# Designing a minibinder against an SGNH/GDSL hydrolase

The target is an SGNH/GDSL hydrolase family protein from Bacillota.

Target sequence: MKILFFGDSITDMGRNRDENADEIYTYGSGYPMLVASALYRKNPLQYQVINRGIGGDRVADLTARIRYDVWIQNPDVLTILVGINNVWDELNYNDAQESDRFRKIYSMMIEDTLKRLPNVKIILGEPFALKGKNTETRFEPFQKTYIKYAKIVQDLAEQYQIYFLSLQEKFDQAAQKFGAEKFLYDGMHPMVAGATLIADAWLELFEKSILGNMENF

Starting binder sequence: MRELEILEEVMERAKELGEEEIYEKLKEFYDKFEDIRKSGGKGYTKKEILDLAYELNKILDEIIIKFGGKDEELVQVALVSVSEYQRAYIH

Predicted starting complex, target first:
Amino acid sequence: MKILFFGDSITDMGRNRDENADEIYTYGSGYPMLVASALYRKNPLQYQVINRGIGGDRVADLTARIRYDVWIQNPDVLTILVGINNVWDELNYNDAQESDRFRKIYSMMIEDTLKRLPNVKIILGEPFALKGKNTETRFEPFQKTYIKYAKIVQDLAEQYQIYFLSLQEKFDQAAQKFGAEKFLYDGMHPMVAGATLIADAWLELFEKSILGNMENF
Amino acid sequence: MRELEILEEVMERAKELGEEEIYEKLKEFYDKFEDIRKSGGKGYTKKEILDLAYELNKILDEIIIKFGGKDEELVQVALVSVSEYQRAYIH
Repeated sequence: MKILFFGDSITDMGRNRDENADEIYTYGSGYPMLVASALYRKNPLQYQVINRGIGGDRVADLTARIRYDVWIQNPDVLTILVGINNVWDELNYNDAQESDRFRKIYSMMIEDTLKRLPNVKIILGEPFALKGKNTETRFEPFQKTYIKYAKIVQDLAEQYQIYFLSLQEKFDQAAQKFGAEKFLYDGMHPMVAGATLIADAWLELFEKSILGNMENF
Repeated sequence: MRELEILEEVMERAKELGEEEIYEKLKEFYDKFEDIRKSGGKGYTKKEILDLAYELNKILDEIIIKFGGKDEELVQVALVSVSEYQRAYIH
């Protein structure tokens, strides 16, 4: 079973992006590595985890490279986690049209992926954030904006009847107990504990909704 | 060089398709990019380089929305130009 993680810096997390990189350097230090660790612990012959995160990517950048980075890889499970950099584009450039373009382009990317890979299981990750170094000075307008993008992603998952990886509530609860800095370094990028939250949520969804359905068939 | 050659290809295809507005946006970006290249990136702030990446991303958004599923080659060449700019100057 081939499992591919597609996204921005939260997915990239320092992976060697060289096409010819030795496999051991291609996982990064984020949640894709933790998912790989958990799955390979159960059966190292059953799963192949592929990281295709690129730091700084917006949804258009993902669409840009999806044929090479995703479609030709022919994954069985595709996770897409993107949107926080689109949020910053809206805020930093006062771009009232950014969220509509994000929705349209993301929708086109999903449709084209389902056309190209009709049997792929798609998981859309919820954009998430906490108060922190990079978010605190404008947190209220930032929060209002990213909630809009999170809602767009949730609505797309419902529209296309694909999976939604809910993350924000888990981060909020963890931050309330232990402090935001334990999970997100700067309000956006995961610490090890934050990457663990994402990986655990992903594994729960995979076991209950994806792997359980495959076992019934 | 390679970055500029790929961007020229996107511009030529936009012109062939009669997309005057997209062509002019790409040409304006091309002129700014060429100016950065002449300086070797020296004398440009990180913010100025990121602002140009934003501009190119918005042109890419327009190309994807207008031509996605209609002219895959134009979209593909435009995507390559975004990737080459980011690789050359954003890291």

All structures and binding outcomes here are computed, with no laboratory measurement behind them.

## 1. What does I64->N do in the binder's third helix?

This substitution comes out far behind the starting design in the prediction. The isoleucine lies against target A60, T63, I105 and M108. Asparagine hydrogen-bonds to T63 and still touches I105, but lets go of A60 and M108. A hydrogen bond seems a poor trade for covering this largely nonpolar patch, and the starting design remains the baseline.

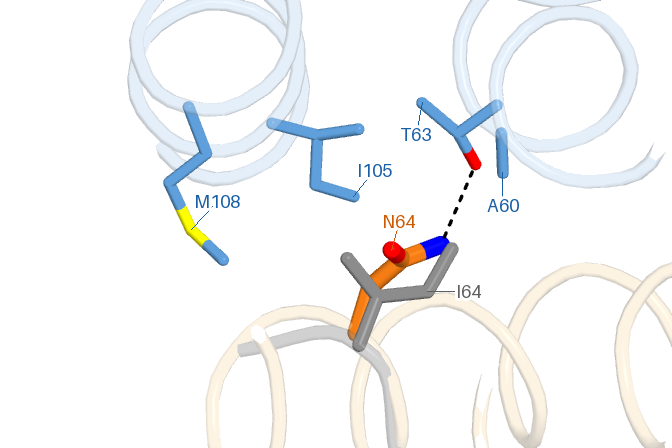
Binder I64->N with target A60, T63, I105 and M108, showing the old side chain in gray, the new one in orange and the target's residues in blue. Only one of the repeated predictions is pictured each time, with dashes for its possible hydrogen bonds; only those that persist from model to model count as bonds in the text.

## 2. How does H91->F fare at the end of the binder?

The modelled interaction is essentially unchanged. The histidine, in the terminal loop, only grazes target R17, and phenylalanine finds no lasting partner. The position probably contributes little, and H91 stays.

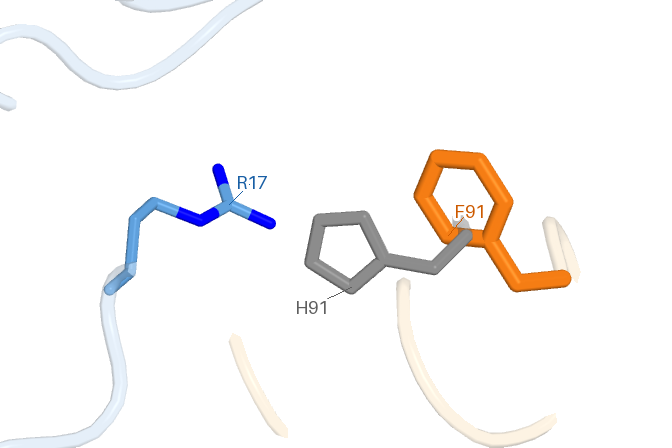
Binder H91->F shown with target R17.

## 3. What follows from G68->A, in the loop after helix 3?

The variant is expected to be a stronger binder and becomes the baseline. Glycine hardly reaches target M108, whereas alanine's methyl group rests against it, plausibly extending the nonpolar contact. Elsewhere, binder K58 gives up its salt bridges to target D89 and E98 and packs against R101, with their positive charges no longer close.

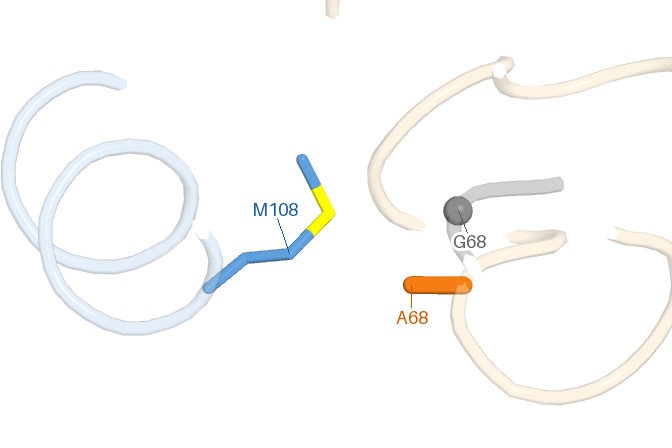
Binder G68->A shown with target M108.

## 4. What is the effect of Y54->S in helix 3?

It is predicted to destabilize the complex severely, so Y54 is retained. Tyrosine packs against target D89 and Y93 and hydrogen-bonds to D95. With serine, the binder cannot be placed on the target with confidence, so no new contacts can be described. The likely explanation is that serine keeps a hydroxyl but lacks the ring's reach and packing surface.

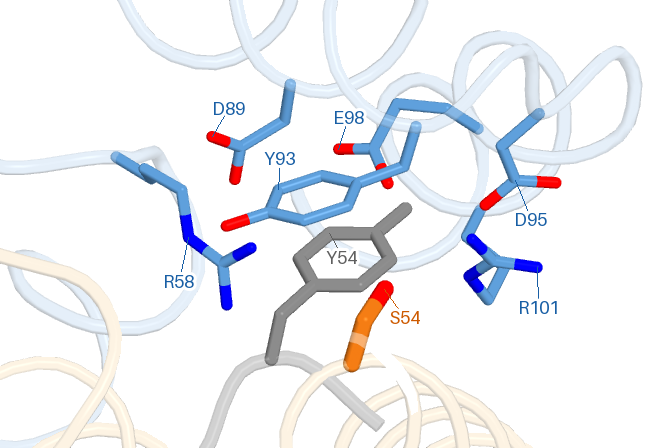
Binder Y54->S shown with target R58, D89, Y93, D95, E98 and R101.

## 5. Does D61->M in binder helix 3 make a difference?

The variant comes out level with the baseline and is not kept. The aspartate touches target I105 and sits near the like charge of E98. Methionine removes that charge and packs against both R101 and I105. Binder Q76, S83 and H91 also gain hydrogen bonds to the target, yet these additions bring no net predicted benefit.

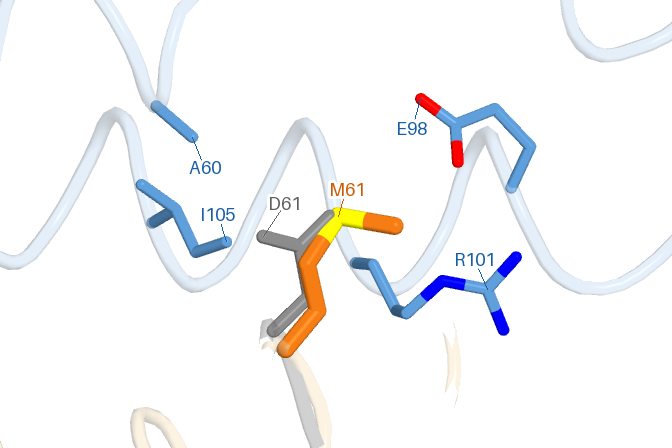
Binder D61->M shown with target A60, E98, R101 and I105.

## 6. What happens with L50->K, earlier in helix 3?

The modelled interaction gets stronger, and K50 joins A68 in the baseline. Leucine and lysine both merely brush target Y93, so the local contacts do not explain the gain. The effect may be indirect: binder D61 now packs against target R101 and forms a salt bridge with it, while binder S83 hydrogen-bonds to the target's own D61.

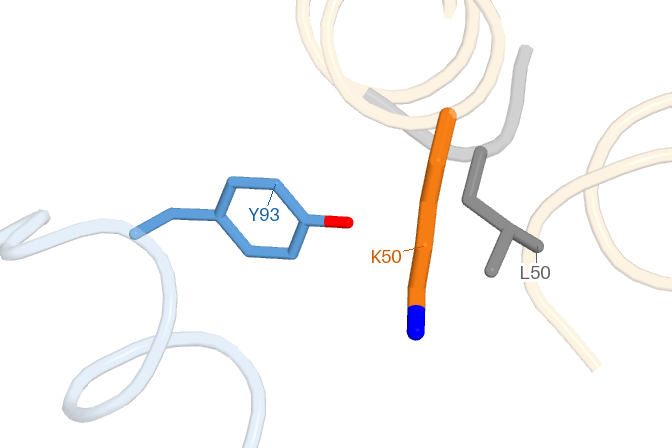
Binder L50->K shown with target Y93.

## 7. How does the complex respond to E72->D in helix 4?

The substitution is computed to be highly unfavorable and is dropped. Glutamate forms a salt bridge with target R67, while the shorter aspartate holds no steady contact. The pose also shifts: binder I64 and V75 leave target M108 and binder I65 leaves R101, although binder K50 and N57 gain contacts with target Y93 and R58, respectively. The lost packing may matter more than the salt bridge, with aspartate's low helix propensity a possible cause.

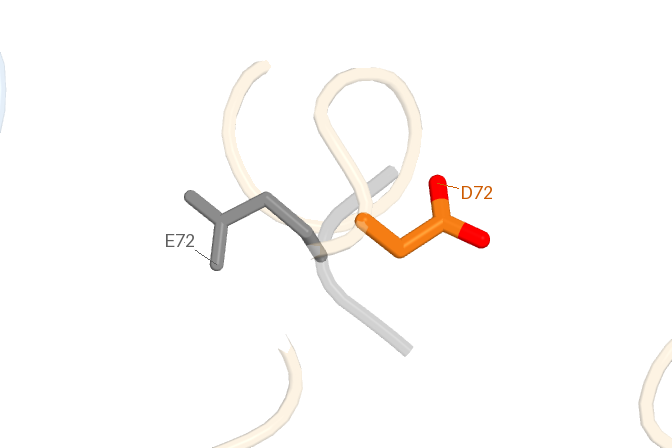
Binder E72->D, with the old binder laid onto the new pose and no target residue near enough to draw.

## 8. What does L79->V do in the middle of helix 4?

This variant is expected to be a much weaker binder, and L79 stays. Leucine spans target A60, T63 and A64, but valine no longer reaches A60. The salt bridge from binder E72 to target R67 also disappears. Valine is shorter and branches next to the backbone, so it probably fits this surface less well despite being nonpolar.

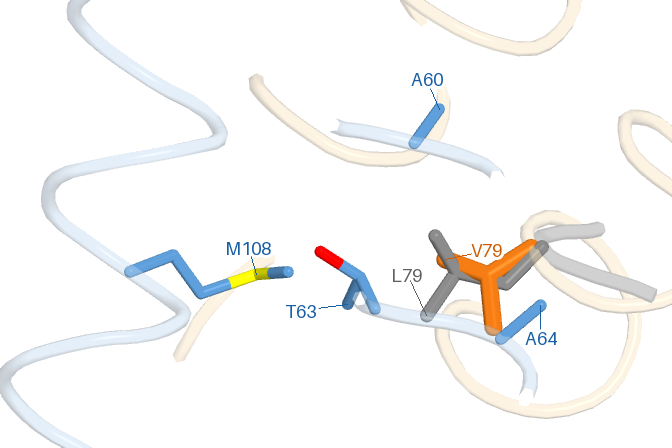
Binder L79->V shown with target A60, T63, A64 and M108.

## 9. Where does N57->K in helix 3 leave the design?

It comes out ahead in the prediction, and the baseline now carries K50, K57 and A68. Asparagine has only a glancing contact with target R58. The longer, positive lysine forms a salt bridge with target E98, which apparently outweighs the nearby like charge of R101.

Helix 4 adjusts too. Binder Q86 leaves target R58 to hydrogen-bond with target D61, binder R87 forms a salt bridge with that same aspartate, and binder I90 settles against target Y93.

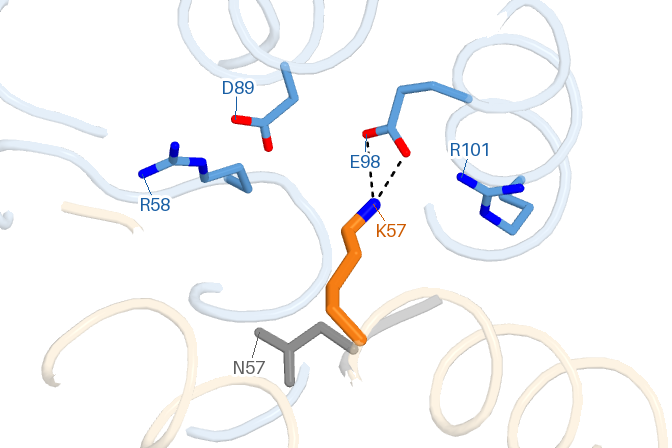
Binder N57->K shown with target R58, D89, E98 and R101.

## 10. What comes of D61->P within binder helix 3?

The modelled interaction gets much weaker, and the baseline stands. Aspartate packs against target R101 and I105 and pairs with R101's charge, whereas proline keeps only the packing on R101. Binder K57 also swaps target E98 for D89, coming near the positive target R58. Proline lacks a backbone amide hydrogen, so it likely distorts the helix that presents these side chains.

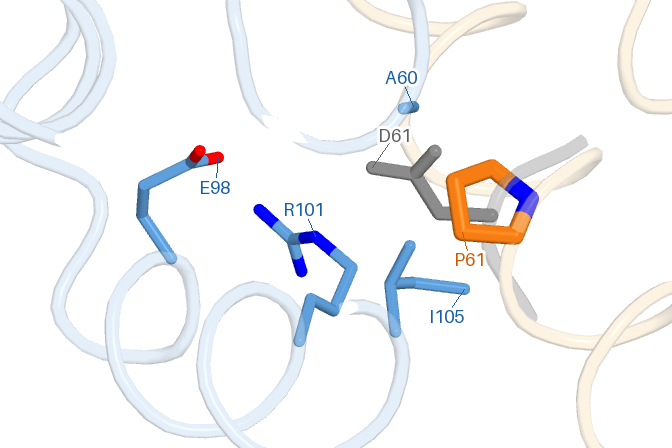
Binder D61->P shown with target A60, E98, R101 and I105.

## 11. How does E72->Y play out in helix 4?

It is computed to be about neutral and is not carried forward. In the current baseline, binder E72 has no stable contact, while tyrosine hydrogen-bonds to target R67. Binder H91 gains contacts with target G56, R58 and D61, but binder Q76, L79 and R87 lose theirs with target A64, A60 and D61, respectively. The gains and losses may simply cancel.

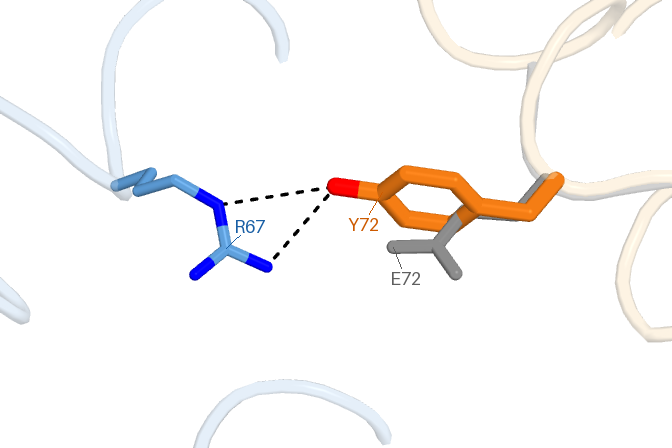
Binder E72->Y shown with target R67.

## 12. And what about E72->L at the same position?

The predicted binding holds roughly steady, and E72 remains. Neither glutamate nor leucine maintains a contact with the target. Since tyrosine and leucine are both tolerated, a salt bridge to target R67 looks dispensable. The earlier predicted loss with aspartate may be peculiar to that residue, though it was tried on a different baseline.

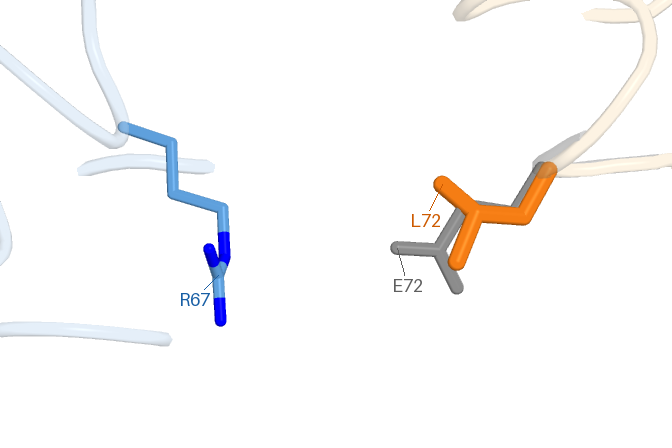
Binder E72->L shown with target R67.

## 13. What does the charge reversal D61->R do in the binder?

It is predicted to destabilize the complex and is set aside. Arginine keeps the packing on target R101 and I105, adds A60 and forms a salt bridge with E98. However, it replaces aspartate's attraction to R101 with a like charge, and binder K57 loses its own bridge to E98.

Binder Y54 and E62 gain polar contacts with target E98 and R101, respectively, without making up the difference. Because neutral methionine was tolerated earlier, crowding of positive charges is a likelier cause than loss of the acid.

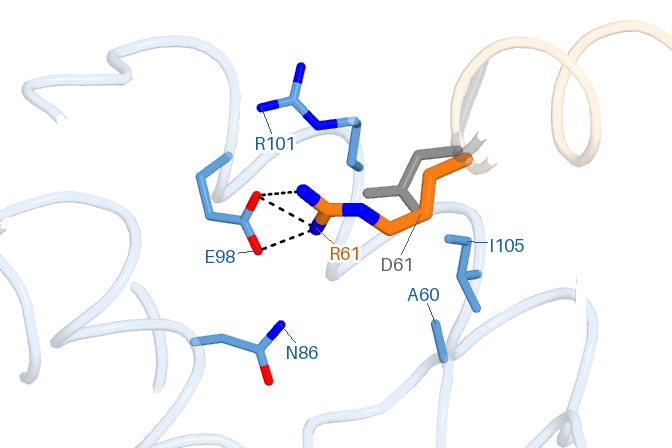
Binder D61->R shown with target A60, N86, E98, R101 and I105.

## 14. What is the result of L79->F in helix 4?

The variant falls far behind in the prediction, so leucine is kept. In this baseline, leucine touches target A60, T63, A64 and M108, and phenylalanine adds I105. Meanwhile, binder E62, I65 and V75 lose their packing on target R101, I105 and M108, respectively. The larger ring may hold its neighbors away from the target. Together with valine, it suggests that this position needs leucine's size and shape.

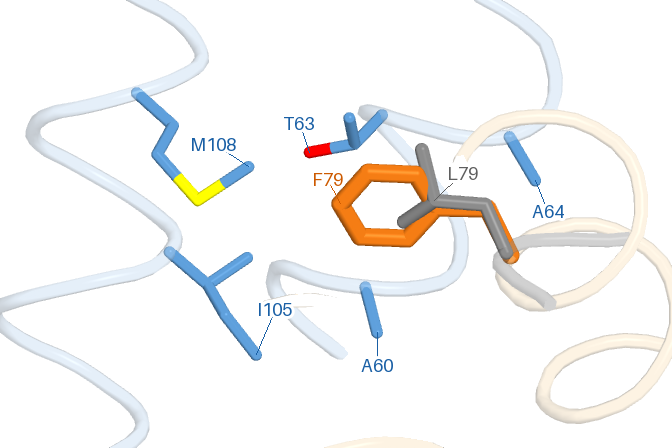
Binder L79->F shown with target A60, T63, A64, I105 and M108.

## 15. How does K58->W fare in helix 3?

The result is expected to be a weaker binder, and K58 stays. Both side chains lie against target R101, so the bulky ring gains no new partner. Binder E62 loses its packing on R101, and binder R87 loses its salt bridge to target D61. A flexible lysine may be easier to accommodate, though the contacts at position 58 alone do not explain the difference.

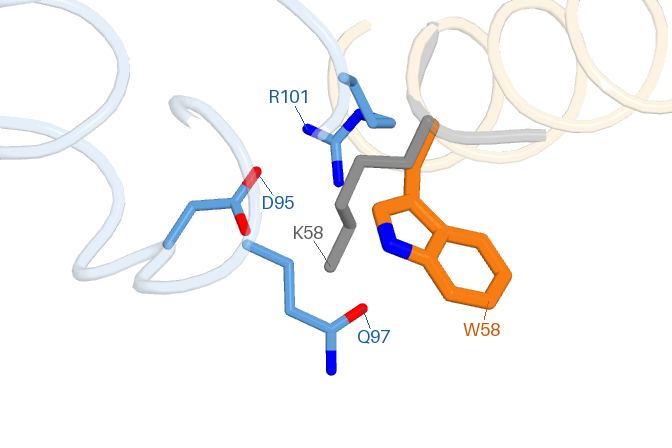
Binder K58->W shown with target D95, Q97 and R101.

## 16. What changes with K50->R in helix 3?

The modelled interaction is about as strong as before, and K50 is retained. Lysine skims target Y93, whereas arginine packs against it and forms a hydrogen bond. The backbone of binder I90 also gains a hydrogen bond to target R58. Either long, positive side chain seems to suit position 50, and closer contact with Y93 offers no evident advantage.

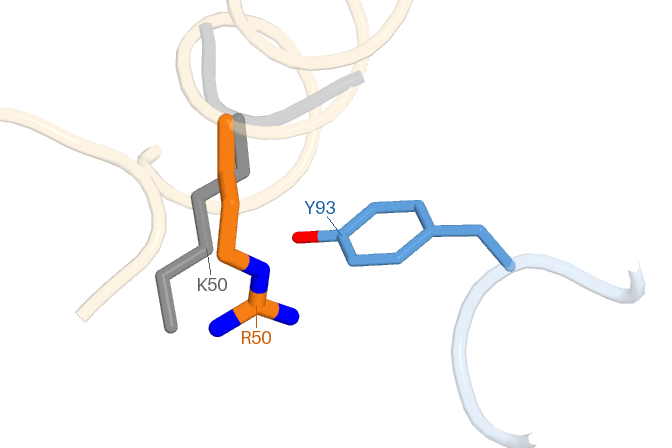
Binder K50->R shown with target Y93.

## What this target wants from a binder

The best design is the variant from trial 9, which combines L50->K/N57->K/G68->A. It comes out far ahead of the starting design in the prediction, and its interface is modelled with confidence.

Final binder sequence: MRELEILEEVMERAKELGEEEIYEKLKEFYDKFEDIRKSGGKGYTKKEIKDLAYELKKILDEIIIKFAGKDEELVQVALVSVSEYQRAYIH

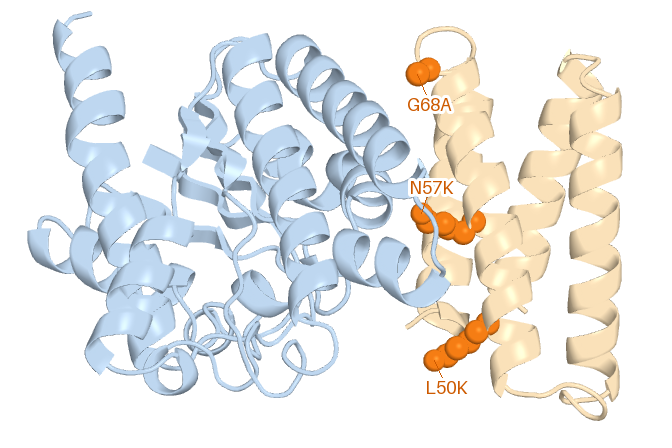
The whole final complex, with the target in pale blue, the binder in pale orange and the side chains that differ from the start as orange spheres.

The predictions favor well-fitted nonpolar side chains over target A60, T63, A64, I105 and M108. On the binder, that means isoleucine at 64, leucine at 79 and alanine at 68. Binder I65 and V75 also pack here, although neither was varied.

Around target D89, Y93, D95, E98 and R101, the predictions favor binder Y54 for packing and hydrogen bonding, K57 to pair with E98, and K58 against R101. Binder position 61 accepts aspartate or methionine, and position 50 lysine or arginine. Binder S83, Q86 and R87 supply polar contacts to target D61, though their individual value is untested. Binder positions 72 and 91 appear to contribute little directly.

The predictions argue against a small residue at binder position 54, a polar one at 64, valine or phenylalanine at 79, proline or arginine at 61, tryptophan at 58 and aspartate at 72. Throughout, they favor keeping the fit of the whole interface over adding contacts at a single position.